Designing a minibinder against a bacterial DUF2442 domain-containing protein

The site on this bacterial DUF2442 domain-containing protein posed a problem of mixed chemistry. Hydrophobic side chains lay close to acidic groups and exposed loop backbone, and covering a greasy surface can strip water from polar neighbours that then need new partners. All structures and binding changes described here were computational predictions, not experimental observations.

Target sequence: MNPRVTDVQPNNDYSLNLRFANGEIRVFDVLPYLEKGLFQQLKDRGVFNSVRPFLGSIQWSNGLDLCPDTLYLDSVPLTSVASGKPQTGLGEAA

Starting minibinder, 91 residues: QEYDLDYERDGNVVTIRMGDDTEIVVDLKNRTIVYRSNLPVEEIQAIVKQGLREVYRAEGITDYHFMFDGDNLIMEHDGEPETLRLIRLPQ

Predicted complex (target, then binder):
């Protein structure tokens, strides 16, 4: 079973910093989802920033969630975000 | 907090149970979720999400995403949304 999310922080570049129950901190990029049906509502910053931990995953205020396995498997360790740019997100290019 | 669920799948029918009070039958062919429970609907929605995810994970599928819009569960997998109607039965 993949690690479950215990905390989430939304970033201005539509990425999420995720803390997992095993102590890992990873970054998940939501940008690729914003053109997909359900996820288009996340373009609203108020909705995107509403994200909270939910059932080992996350959920936004509109009731939309992501599979917890997707969050772990498709995220990258925070330590893999390199360069001189801020570490609160993956930057605006994603 | 995750629920302690019993679940099984038989073809297009997924059955999710919690204790003696809650039984949820998901019919993937007819696109319905029929349930009997004393719990508030918000908890049923959470139980449905968790139970379906656990069934799909046991089948090796790790990329289902869910949204309840009122009594409609919208499930997305590989970019293909599907809608199921949530229906409460009398106790």

The binder's first helix placed A46 against target F54, while its K49 and R53 formed salt bridges with target D65, and its R57 formed one with target D69. On the fifth strand, binder H65, F66 and M67 followed the target loop around D65, and on the sixth, binder I74 met target L38. Each trial made replacements in the parent sequence, meaning the best binder up to that point.

Trial 1 combined Q1→P and R53→Y, for which the model predicted greatly impaired binding. Binder Q1 had only grazed target L55, whereas R53 had paired with target D65 and rested against C67 and P68. The variant could not be placed reliably on the target. Losing the salt bridge was a plausible cause, although the two replacements were not separated.

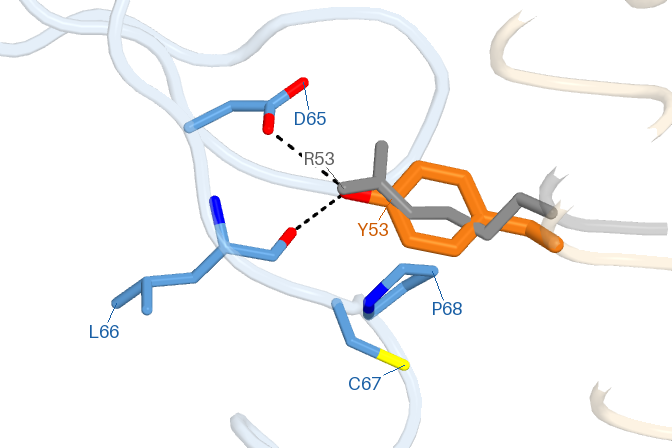
Binder R53→Y near target D65, C67 and P68, with the old side chain in gray, the new one in orange and target residues in blue. Dashes in these pictures mark polar contacts in a single prediction; the discussion ignores those that don't recur across predictions.

Trial 2 introduced A46→I and I74→V into the parent sequence and produced a large predicted loss in binding. The first enlarged the side chain facing target F54, and the second shortened the one on target L38. Crowding or a gap might have resulted, but the model gave no trustworthy complex in which to check.

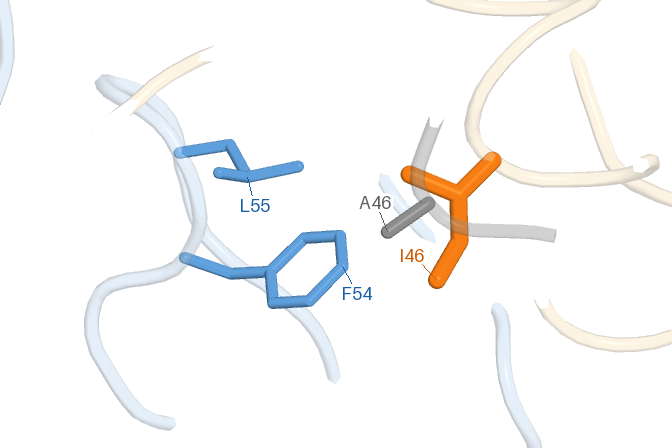
Binder A46→I beside target F54 and L55.

Carrying K49→R and R53→Y in trial 3, the binder was expected to attach less firmly. Binder K49 had hydrogen-bonded to target Q59 and the G63 backbone, besides sharing target D65 with binder R53. Arginine kept the charge at 49 in a different shape, while tyrosine removed it at 53. The binding geometry became uncertain, so neither could be singled out.

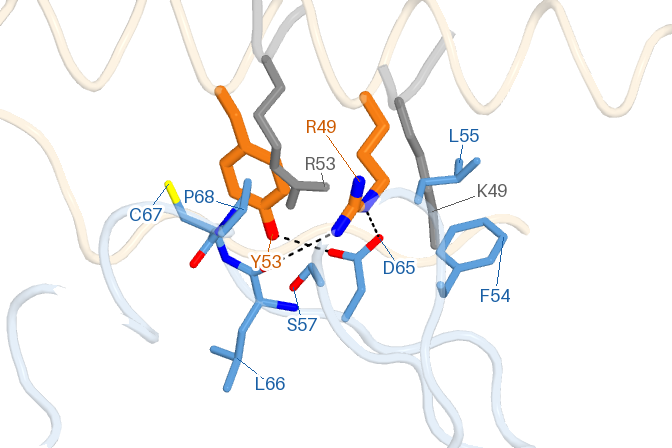
Binder K49→R and R53→Y among target F54, L55, D65 and P68.

In the Y64→V variant of trial 4, the modelled association was stronger than in the parent sequence. Both side chains at this loop position merely brushed target C67. Nearby, binder D63 gained a hydrogen bond to target T70, while binder T62 lost its packing against target D69, and binder H65 against target C67 and T70. Valine may have acted indirectly, by changing the loop's shape, and it was carried forward.

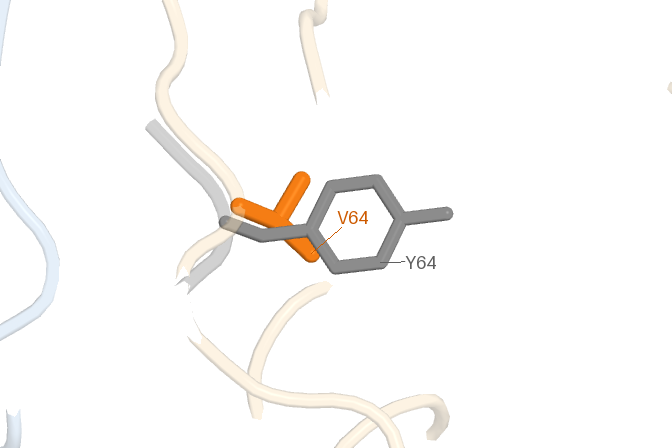
Binder Y64→V, with no target residue close enough to be drawn.

With Q1→P and P81→R in trial 5, the computed complex appeared far less stable than that of the parent sequence. Binder Q1 had made only glancing contact with target L55, and binder P81, in a loop, had no persistent partner on the target. No dependable binding mode emerged, and the contacts did not explain why.

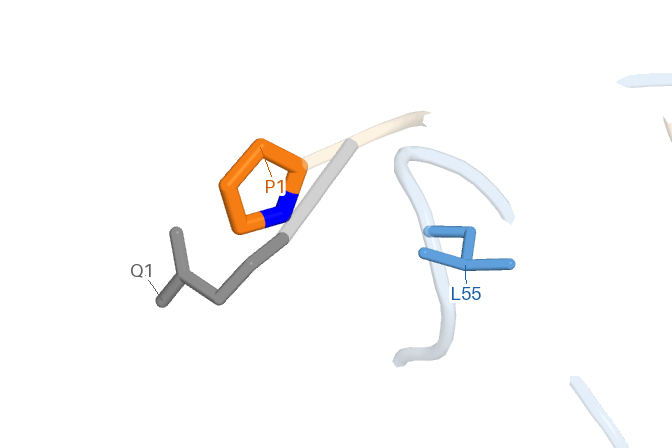
Binder Q1→P near target L55.

Trial 6 paired Q1→P with E76→M, and the model predicted greatly improved binding. On the sixth strand, binder E76 had scarcely reached target L38, but methionine nestled against target L38, F39 and L64. Binder T62 and H65 also recovered their packing, while binder D63 lost its hydrogen bond. Exchanging a carboxylate, which is costly to bury, for a flexible nonpolar chain suited this hydrophobic patch. It was the likelier contributor, though not isolated, since proline still only grazed target L55. Both replacements were kept.

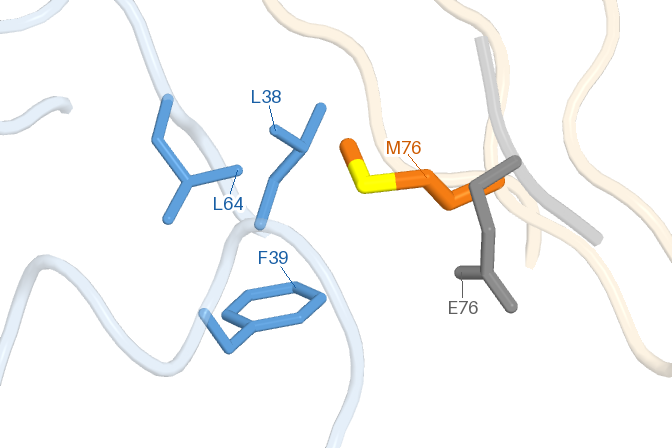
Binder E76→M beside target L38, F39 and L64.

Introduced together in trial 7, R53→K and H65→F produced a large loss in predicted binding. Binder H65 had lain among target F39, L66, C67 and T70 and hydrogen-bonded to the C67 backbone, which a phenylalanine ring cannot do. Lysine preserved the charge that had faced target D65, but lacked arginine's broad hydrogen-bonding head. Either difference could have mattered, and the variant had no reliable placement.

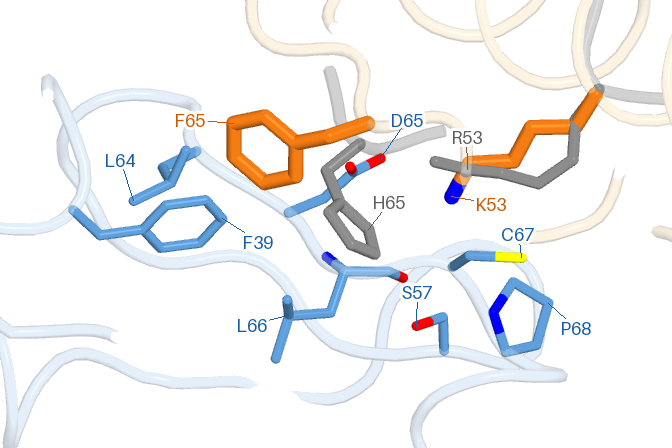
Binder H65→F and R53→K, laid onto the earlier design's pose, near target F39, D65, L66 and C67.

With T62→N and M67→L in trial 8, the binder was predicted to hold the target less firmly. Asparagine kept the loop's contact with target D69 and added a backbone hydrogen bond to target T70. Leucine kept methionine's contacts with target L38, G63 and L64 but no longer reached target N62, and binder K49 stopped packing against target D65. The lost packing may have outweighed the new bond.

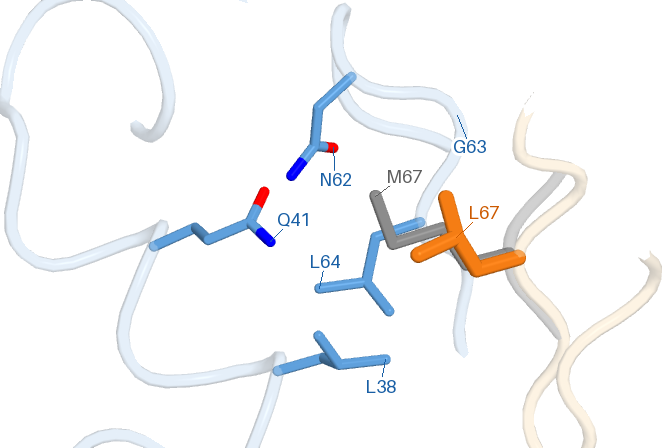
Binder M67→L near target L38, N62, G63 and L64.

In trial 9, the variant with P1→T and K49→I had a stronger predicted association than the parent sequence. Threonine made no lasting target contact. Isoleucine gave up lysine's hydrogen bonds and salt bridge and settled against target F54 and L55 instead. Binder D63 regained its bond to target T70, and binder R53 lost contact with target C67. Polar bonds must repay the cost of shedding water, so hydrophobic packing may have been the better bargain, especially as target D65 still had binder R53 for a partner. The replacements were tested only as a pair, and both were retained.

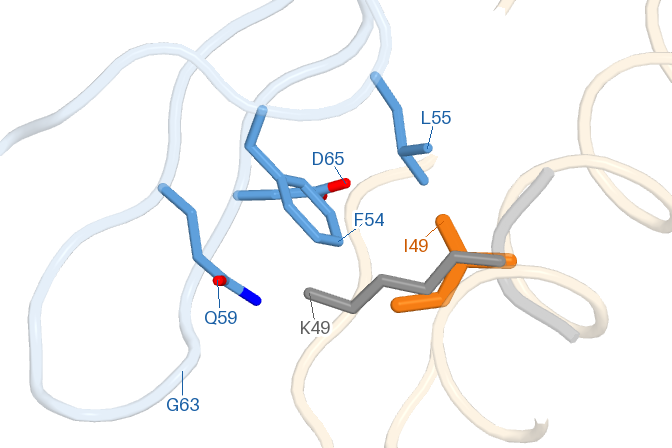
Binder K49→I among target F54, L55, Q59 and D65.

Carrying Y7→I and R53→Y in trial 10, the modelled complex appeared much less stable. Binder Y7, on the first strand, had no steady role at the interface, whereas R53 now supplied the only salt bridge to target D65. The model found no convincing arrangement, as in the earlier trials with tyrosine at 53, which strengthened the suspicion that arginine mattered.

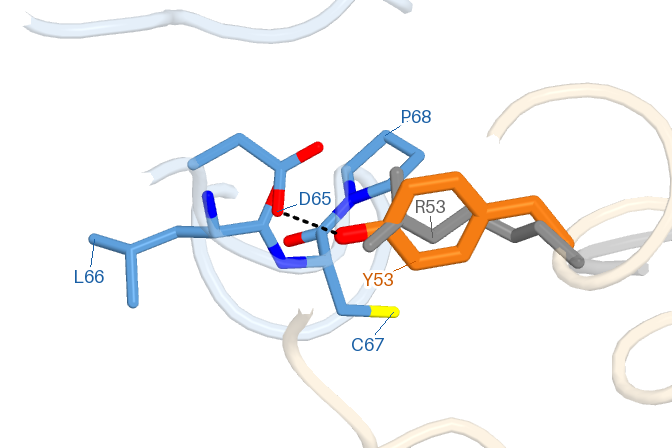
Binder R53→Y beside target D65, L66, C67 and P68.

For I49→M and F66→Y in trial 11, the model indicated severely impaired binding. Methionine kept target F54 but traded target L55 for the charged D65, a poorer match for a nonpolar chain. Tyrosine preserved the backbone hydrogen bonds to target D65 and also packed against it. Losing the leucine contact or crowding the aspartate could each have contributed.

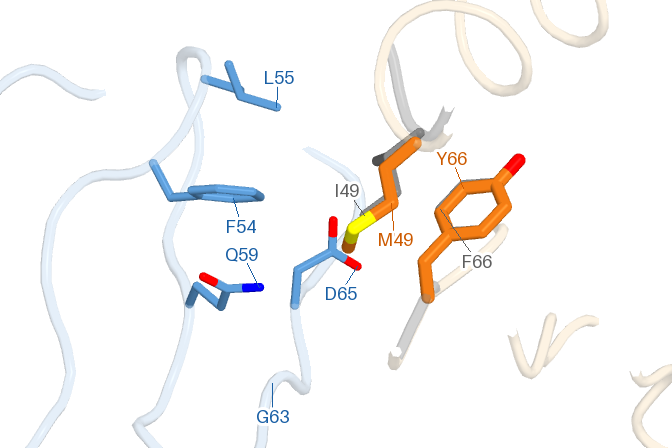
Binder I49→M and F66→Y near target F54, L55 and D65.

Trial 12 introduced R9→V and V34→L, which produced essentially no net change in predicted binding. These positions, on the binder's first and fourth strands, had no sustained target contact before or after, consistent with a neutral result. The parent sequence stayed as it was.

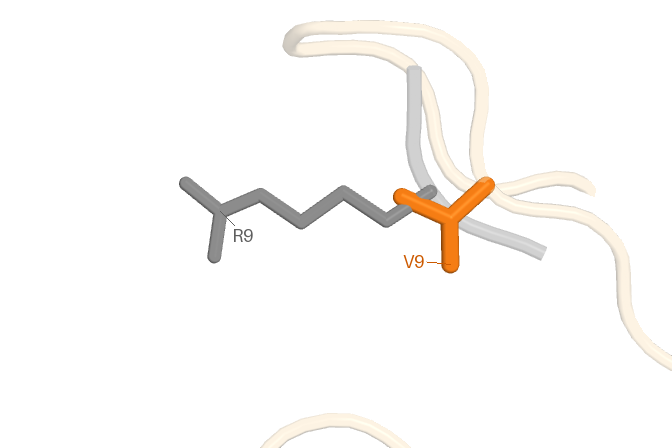
Binder R9→V, with no target residue near enough to be drawn.

Bearing A46→I and R57→E in trial 13, the binder was expected to attach far less firmly. Binder R57 had rested on target M1 and paired with target D69. Glutamate found a salt bridge with target R4, but put its negative charge near that same aspartate. Isoleucine at 46 kept target L55 and lost F54, while binder E2 and Y3 left target L55 and binder T62 left target D69. Both repulsion and disturbed packing were plausible causes.

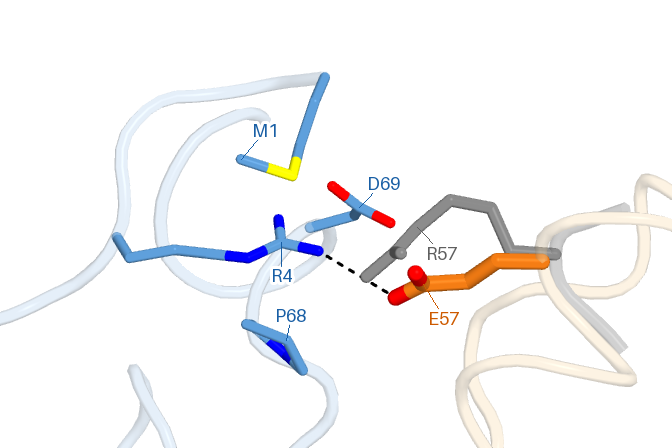
Binder R57→E near target M1, R4 and D69.

In trial 14, the variant with Y3→A and V64→I had a weaker computed association than the parent sequence. Alanine removed the ring that had lain against target L55, while isoleucine, like valine, only skimmed target C67. The lost aromatic contact was the more visible explanation, though an indirect effect at binder position 64 remained possible.

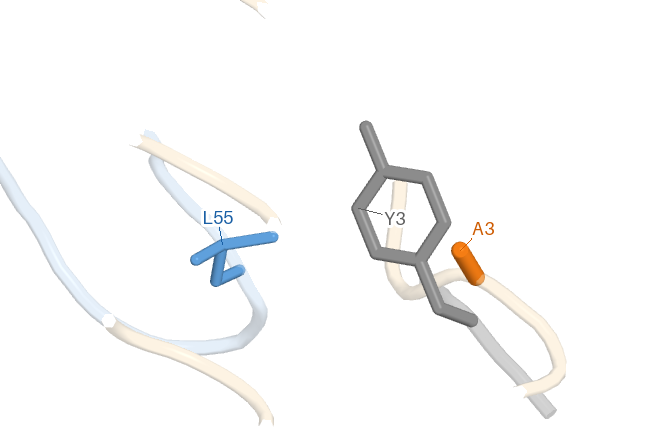
Binder Y3→A beside target L55.

With I49→L alone in trial 15, the predicted complex appeared far less stable. Leucine touched target F54 but missed L55. Binder Y3 also lost target L55 and binder A46 lost target F54, although binder R53 regained target C67. Leucine and isoleucine are isomers that branch at different carbons, so this result suggested that the patch selected for shape as well as hydrophobicity.

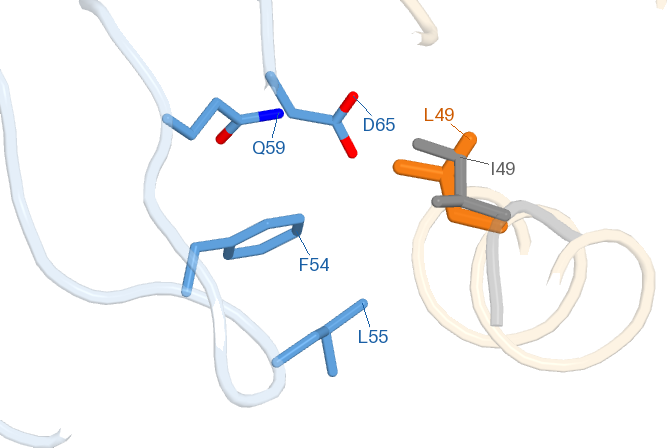
Binder I49→L near target F54, L55, Q59 and D65.

Trial 16 combined R53→L and I74→M, and the model predicted sharply impaired binding. Leucine could not reproduce arginine's salt bridge to target D65, and methionine put a longer, more flexible chain where isoleucine had met target L38. The new contacts could not be established, but the result agreed with every earlier trial that removed binder R53.

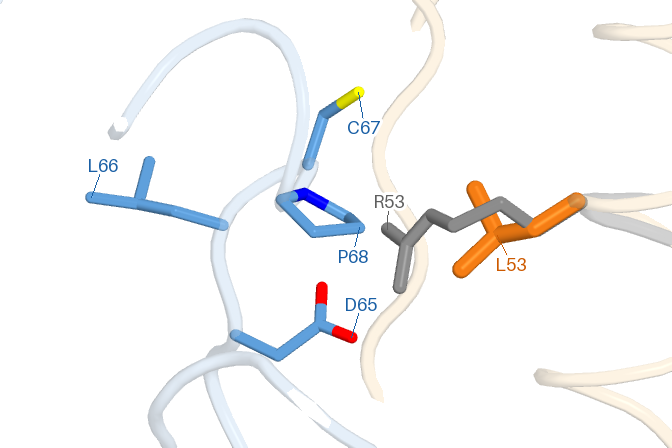
Binder R53→L, laid onto the earlier design's pose, near target D65, C67 and P68.

Introduced in trial 17, I49→Y and D63→L produced a large loss in computed binding. Tyrosine may have been too bulky for isoleucine's place against target F54 and L55, and a leucine side chain could not replace aspartate's hydrogen bond to target T70. Without a credible bound structure, both explanations remained inferences.

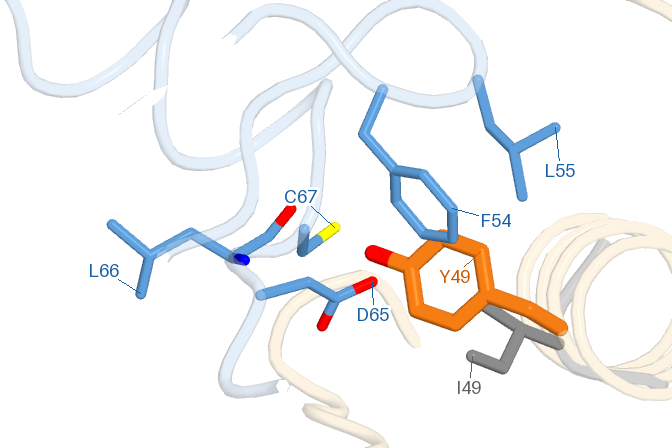
Binder I49→Y, laid onto the earlier design's pose, near target F54, L55 and D65.

Carrying H65→I and F66→L in trial 18, the binder was predicted to attach much less firmly. Isoleucine removed the polar ring that had sat by target F39 and C67. Binder F66 had bonded to target D65 through its backbone, which leucine could in principle still do, but changing adjacent side chains may have unsettled the strand. The variant's position on the target was unresolved.

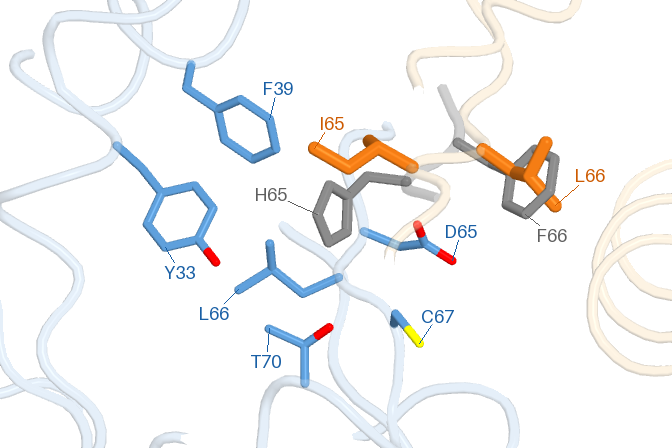
Binder H65→I and F66→L, laid onto the earlier design's pose, near target F39, D65, C67 and T70.

The best design overall came from trial 9, and differed from the start by Q1→T, K49→I, Y64→V and E76→M. Its interface was modelled with confidence, and its predicted binding was far better than that of the starting minibinder.

Final sequence: TEYDLDYERDGNVVTIRMGDDTEIVVDLKNRTIVYRSNLPVEEIQAIVIQGLREVYRAEGITDVHFMFDGDNLIMMHDGEPETLRLIRLPQ

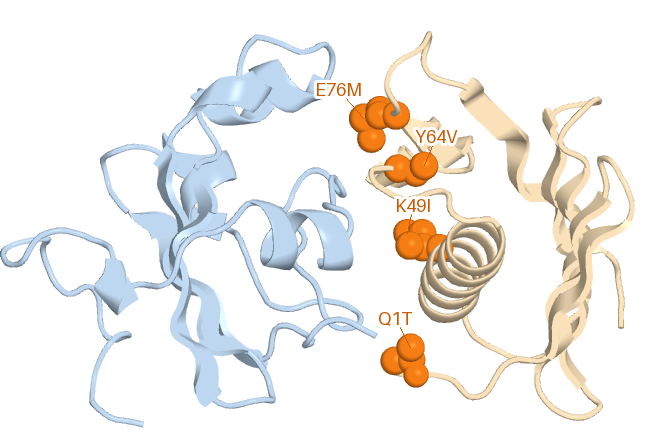
The whole final complex, with the target in pale blue, the binder in pale orange and side chains that differ from the start as orange spheres.

Taken together, the predictions favored well-fitted nonpolar side chains on two target patches. Target F54 and L55 were best served by isoleucine at binder position 49, supported by the small A46 and aromatic Y3. Target L38, F39 and L64 suited methionine at binder position 76, flanked by binder M67 and I74. Valine was preferred to tyrosine at binder position 64, apparently for indirect reasons.

Around the target's acidic residues and exposed backbone, the predictions favored polar partners: binder R53 for target D65, binder R57 for target D69, binder H65 for the backbone of target C67, and the backbone of binder F66 for target D65. The clearest thing to avoid was leucine at binder position 49. On the less direct evidence of paired replacements, the model also disfavored binders that put methionine or tyrosine there, enlarged A46, trimmed Y3, reversed the charge of R57, or gave up R53 or H65, even for similar residues.